Substitutions in a minibinder against a bacterial hexapeptide transferase

The target is Bacterial transferase hexapeptide (Six repeats).

Target sequence: MIHLRLADFLSALLYRMLGRVFGMFGAYGRGARIVRPRHIFGARNIYLGPDASILGGAYLIARGGTDQPPRLELAEGAAVGHLAHIVCLRRVSIGAHALLADRVFITDNGHSYADAGRPIVQQPLQYLGDAEIGPGSWVGEGASIIAARVGRNCVIAAGAVVTRDIPDYSVAVGAPARVVRRYCPERQAWLRTGSDGNFTE

Starting binder sequence: MKLSDDQKEIIVEFFRALIEQNGLDPEILDEVIEKVDDEDFAFEPLDDYVEELADELPDDRDDIKDFFNLKRSMFEDLNANQ

The predicted pose of the binder on its target:
């Protein structure tokens, strides 16, 4: 137990040296932390705000972009759990104080399959749209965010697959994810909604 | 050598983690804090502290010494190339 904790601490200290002293990241904010990543490709395209953290086993790819360098951004205090898998061809952003649980998958791209006459593996990766997690949102374990914007202060249930934008102050569940609750300021409560986002209670 | 604020923090936090999380004598940490502020900083005076900490934490000896030596090598190379 104590040996594992030391190894995690030393790894975080190594990445702080690489980011703060050797400038290997696009930005490495004060107090930012990366622990024992599995892979980081394109560190110069990764921007960590102050106190942003990524726990162990992350697989981060921010290279191979199009006509602009990719930008993978974690804002101040964003916290990413273990074994995250984040792939950025153009833009992935995680908002301030967002909390991503373990094993979250985020991508702004995918393989083309437009040519029915060729195996999909022979078709190129293509940008599908920005992937964004709004400030203060909580993304549950094993959820996927695919070329979609999750608004501020949302809850994405564990295992949900988000393929369409989620409005601010919403709870979304399922694969594909659907909004099932939203905060109603007039009633000061989180109320049930239909899949169209309209209140039903 | 004159250390940057970030270099000082990295050296200090290495020792702080070893000392505070393992309940070891804080006098070593106090002395490291004073030494990193010296404009004539050198790593050699810290070698005895590193050996003492490695002796107190024998299961972690290699990791402690390897990381300290890596940090030393990287900072000395960086500052020599300025």

Every structure and binding outcome described here is predicted by computation, not measured.

What does F14Y/K71L do to the starting binder, whose F14, in helix 1, lies against target L10 and L13, and whose K71, in helix 4, meets target M17?

Prediction: The modelled interaction gets much stronger, and this variant becomes the reference. Both positions keep their partners, and binder M74 now also reaches M17. Leucine plausibly suits that nonpolar methionine better than charged lysine does, though this pair cannot separate the two substitutions.

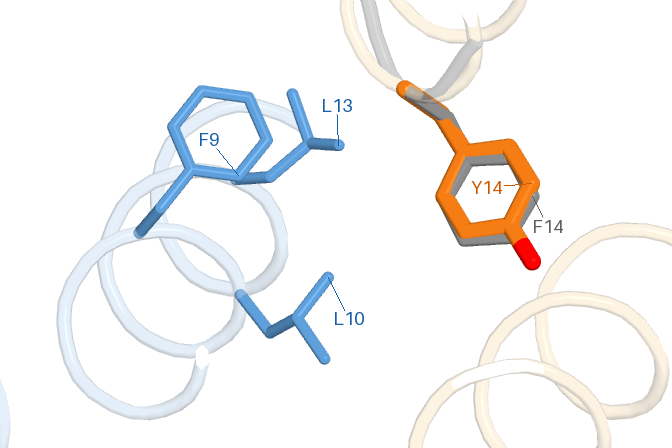
Binder F14Y is shown with target F9, L10 and L13, with the old side chain gray, the new one orange and target residues blue. The close-ups each come from a single predicted structure, whose polar contacts are dashed; a bond that most other predictions lack is treated as absent in the text.

How does L18Y/F67I/L78M compare? Binder L18 grazes target L6, while in helix 4, F67 covers target L10, L13 and L14, and L78 rests on target F22.

Prediction: It ranks far lower, so the reference stays. No reliable binding arrangement emerges. Losing the broad ring over the target's leucines may matter, but any of the substitutions could contribute.

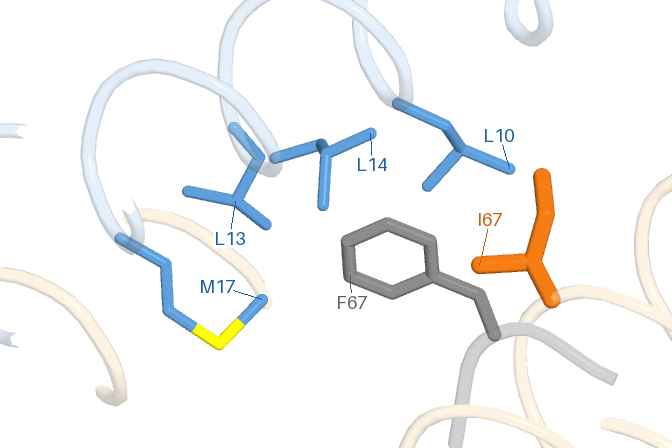
Binder F67I is overlaid on the reference's pose beside target L10, L13, L14 and M17.

What about L18F/I64F/F67D? Binder L18 and I64 only brush target L6, and F67 sits on the target's leucine patch.

Prediction: This variant ranks far below the reference and is dropped. It cannot be placed on the target with confidence. Burying a charged aspartate among leucines is probably costly, although the added rings may also fit poorly.

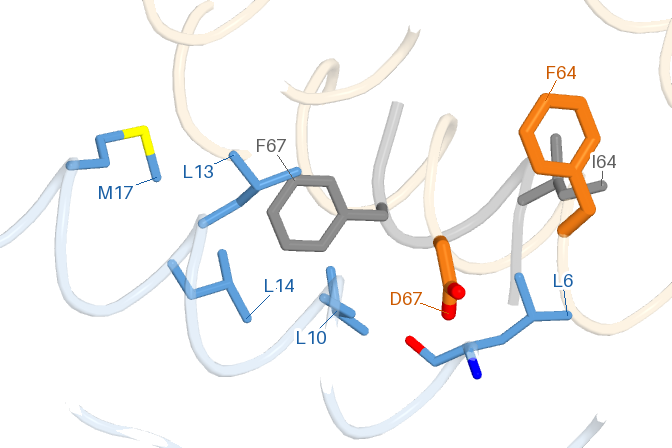
Binder F67D and I64F appear with target L6, L10, L13, L14 and M17.

What follows from D6P/E13L/L18F, all in helix 1? Binder D6 forms a salt bridge with target R20, E13 skims target F9, L13 and R16, and L18 grazes target L6.

Prediction: The modelled interaction gets much weaker, and the reference holds. The binder's placement is too uncertain for contacts to explain why. Proline removes the charge that pairs with R20 and may disturb the helix, but its effect is not isolated.

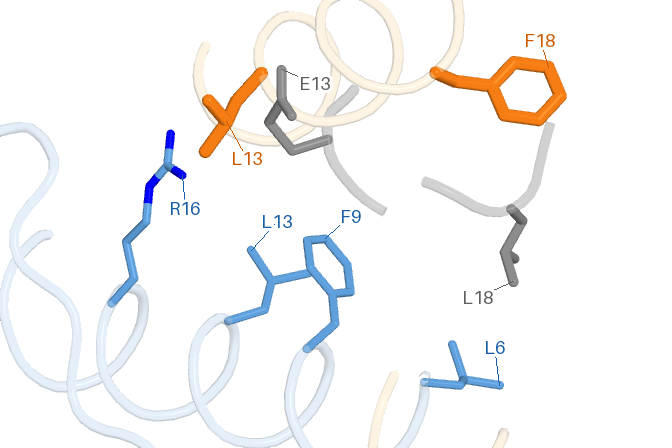
Binder L18F and E13L are overlaid on the reference's pose near target L6, F9, L13 and R16.

What happens with E13D alone, which shortens the binder glutamate that lightly touches target F9, L13 and R16?

Prediction: The variant ranks higher and becomes the reference. D13 forms a salt bridge with target R16. Since the charge is unchanged, the shorter side chain probably holds the carboxylate in a better position to meet the arginine.

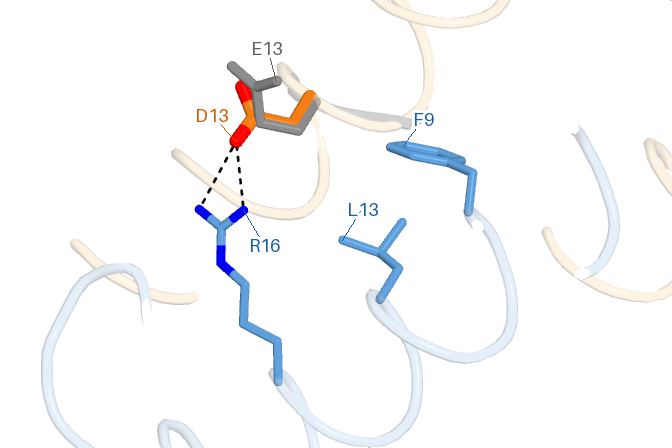
Binder E13D is drawn with target F9, L13 and R16.

How does D60W/L78I fare in helix 4? Binder D60 hydrogen-bonds to target H3 and leans on target L6, while L78 meets target F22.

Prediction: It ranks lower and is not kept. W60 lies against target I2, H3 and L6, and I78 against target V21 and F22. The wider contact may fail to repay the lost hydrogen bond, or isoleucine, which branches near the backbone, may suit the helix less well.

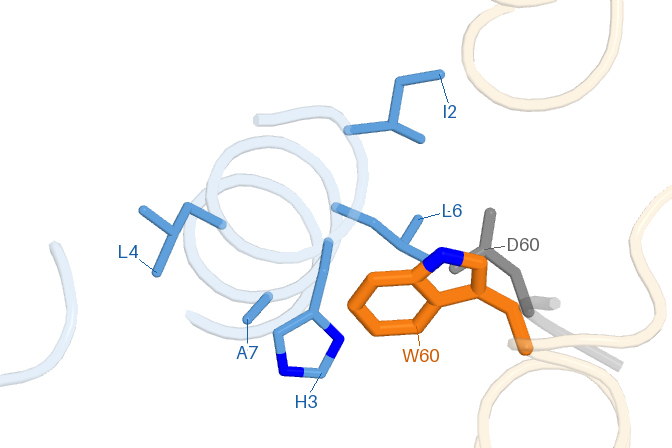
Binder D60W appears beside target I2, H3, L4, L6 and A7.

What does M74F do, where the binder's helix 4 methionine touches target M17 and F22?

Prediction: The modelled interaction gets weaker, so M74 stays. F74 keeps both partners, but binder F67 loses a contact it has with target M17 in the reference, and binder F75 loses target F22. The rigid ring seems to disrupt neighboring packing that flexible methionine accommodates.

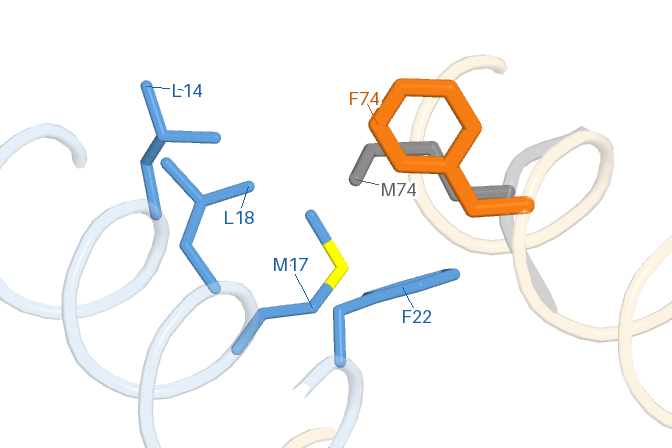
Binder M74F is shown with target L14, M17, L18 and F22.

Where does Y14F/A17G/L78Y rank? Binder Y14 contacts target L10 and L13, A17 sits against target F9, and L78 meets target F22.

Prediction: It ranks higher, and all three substitutions pass into the reference. F14 keeps the same leucines, G17 scarcely reaches F9, and Y78 spans target V21 and F22. Binder M74 also gains target L14. Broader coverage by the tyrosine ring may help, though this variant alone cannot assign the credit.

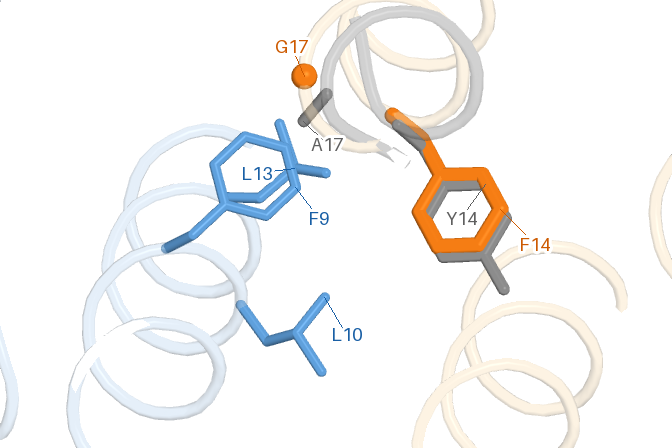
Binder Y14F and A17G are drawn with target F9, L10 and L13.

What is the effect of D13Q, which replaces the binder aspartate salt-bridged to target R16?

Prediction: The modelled interaction weakens, and D13 is retained. Q13 rests against R16 and hydrogen-bonds to it, while binder M74 loses target L14. A neutral amide appears to be an incomplete replacement for a well-placed charge pair.

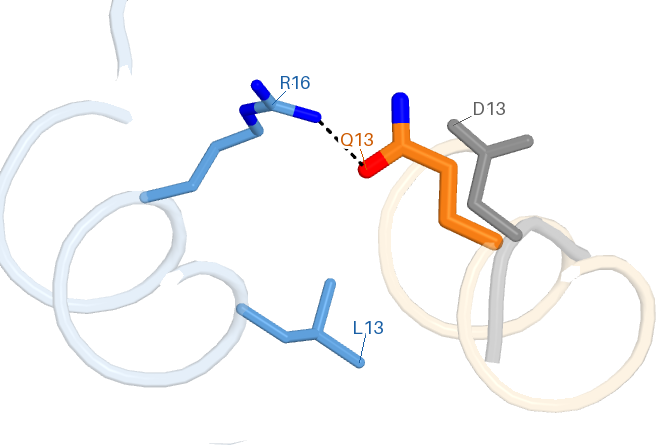
Binder D13Q appears with target L13 and R16.

How does L71M compare, given that binder L71 lies against target M17?

Prediction: The ranking is about the same, and the reference keeps L71. M71 also contacts M17, suggesting that either nonpolar side chain of this size serves.

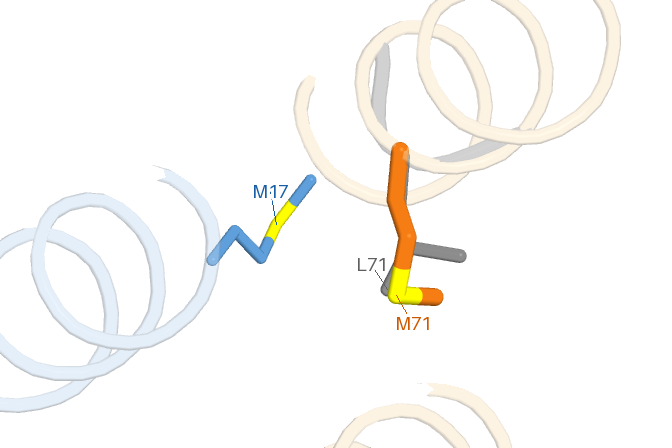
Binder L71M is shown beside target M17.

What comes of D59E/F67M? Binder D59, in helix 4, only brushes target H3, whereas F67 covers target L10, L13, L14 and M17.

Prediction: The modelled interaction becomes much weaker, leaving the reference in place. E59 gains packing and a hydrogen bond with H3. M67 keeps the leucines but misses M17, and binder M74 loses target L14. Removal of the ring is the likelier cause, in line with the other F67 replacements, though none is made alone.

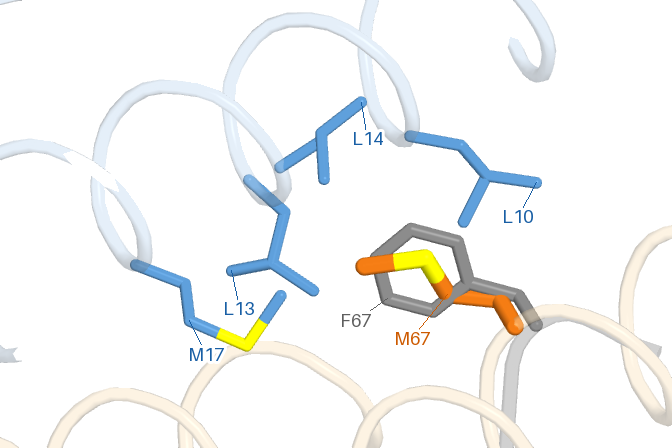
Binder F67M is drawn with target L10, L13, L14 and M17.

What does D6R/E9H/M74L change? In helix 1, binder D6 forms a salt bridge with target R20, as E9 does with target R16 and R30. Binder M74 touches target L14, M17 and F22.

Prediction: The variant ranks far lower and is set aside. R6 lies against R20 and hydrogen-bonds to its backbone, but brings positive charges together. H9 has a backbone hydrogen bond with R16 in place of the salt bridges. L74 reaches only F22, and binder Y78 loses target V21. Poorer charge pairing and thinner packing may both contribute.

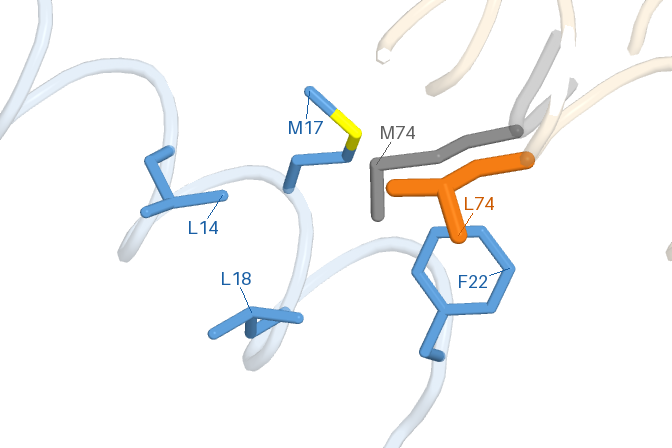
Binder M74L appears with target L14, M17, L18 and F22.

What about Y78M, at the binder tyrosine that spans target V21 and F22?

Prediction: It ranks lower, so Y78 remains. M78 touches the same residues, yet binder F67 loses target M17 and binder M74 loses target L14. The tyrosine may help seat helix 4 so that these other side chains pack more fully.

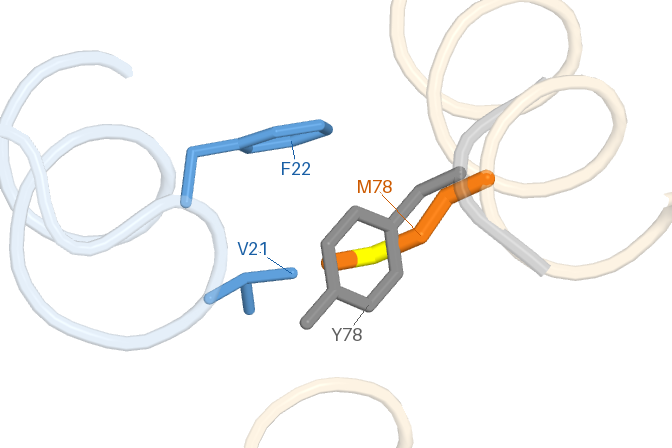
Binder Y78M is shown with target V21 and F22.

What does F14Y do by itself, where binder F14 rests on target L10 and L13?

Prediction: The modelled interaction is essentially unchanged, and F14 stays. Y14 meets the same leucines, so the hydroxyl seems to add little. This points to K71L as the likely source of the gain from F14Y/K71L, although the surrounding sequence now differs.

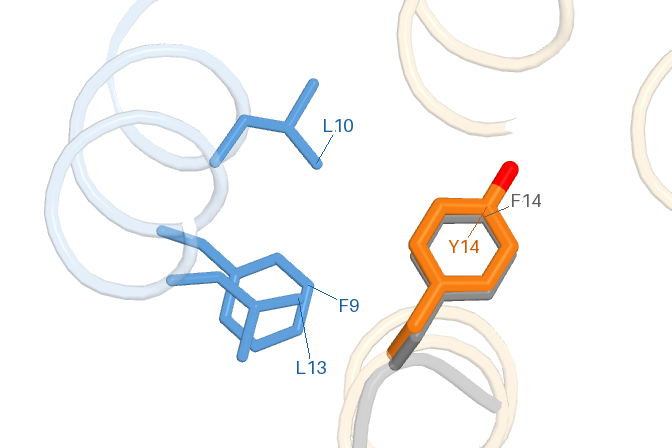
Binder F14Y is drawn beside target F9, L10 and L13.

How does D13E/D60E/Y78L fare? Binder D13 pairs with target R16, D60 leans on target L6, and Y78 covers target V21 and F22.

Prediction: It ranks below the reference and is not adopted. E13 touches target L13 instead of forming the salt bridge, E60 keeps L6, and L78 retains only F22. Binder F67 and M74 lose target M17 and L14, respectively. The reversals at positions 13 and 78 probably explain the drop, given the single substitutions at both sites.

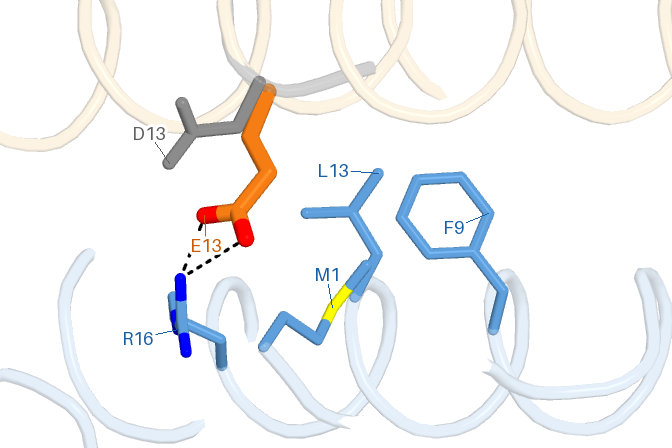
Binder D13E appears with target M1, F9, L13 and R16.

The best design overall is the reference established by Y14F/A17G/L78Y. It differs from the start by E13D/A17G/K71L/L78Y, ranks far above it and has a confidently predicted interface.

Final binder sequence: MKLSDDQKEIIVDFFRGLIEQNGLDPEILDEVIEKVDDEDFAFEPLDDYVEELADELPDDRDDIKDFFNLLRSMFEDYNANQ

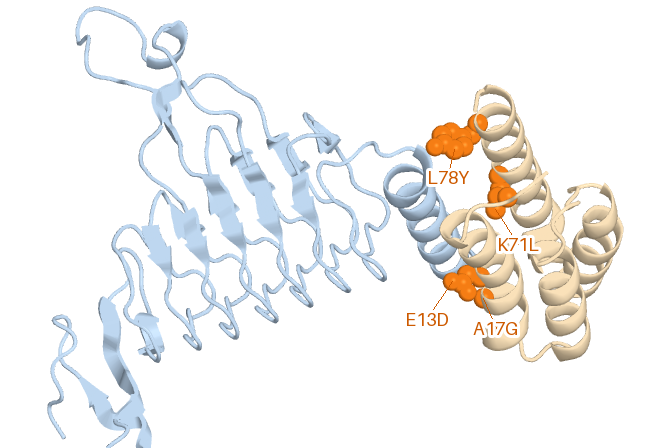
The whole final complex shows the target in pale blue, the binder in pale orange and the side chains that differ from the start as orange spheres.

What does this target want from a binder? The predictions favor acidic side chains on helix 1 facing the target's arginines: D6 for R20, E9 for R16 and R30, and a short aspartate at position 13 for R16. Beside them, binder Q7 meets target V21, I10 lies on target L13, R16 and M17, and either phenylalanine or tyrosine at position 14 covers target L10 and L13.

On helix 4, they favor side chains fitted to the target's nonpolar helical face: phenylalanine at 67 over the leucines, leucine or methionine at 71 against M17, flexible methionine at 74, and the rings of F75 and Y78 over target V21 and F22. They argue against glutamine or glutamate at 13, phenylalanine at 74 and methionine at 78. On the less direct evidence of combined substitutions, they also disfavor replacing F67 or removing the negative charges at 6 and 9.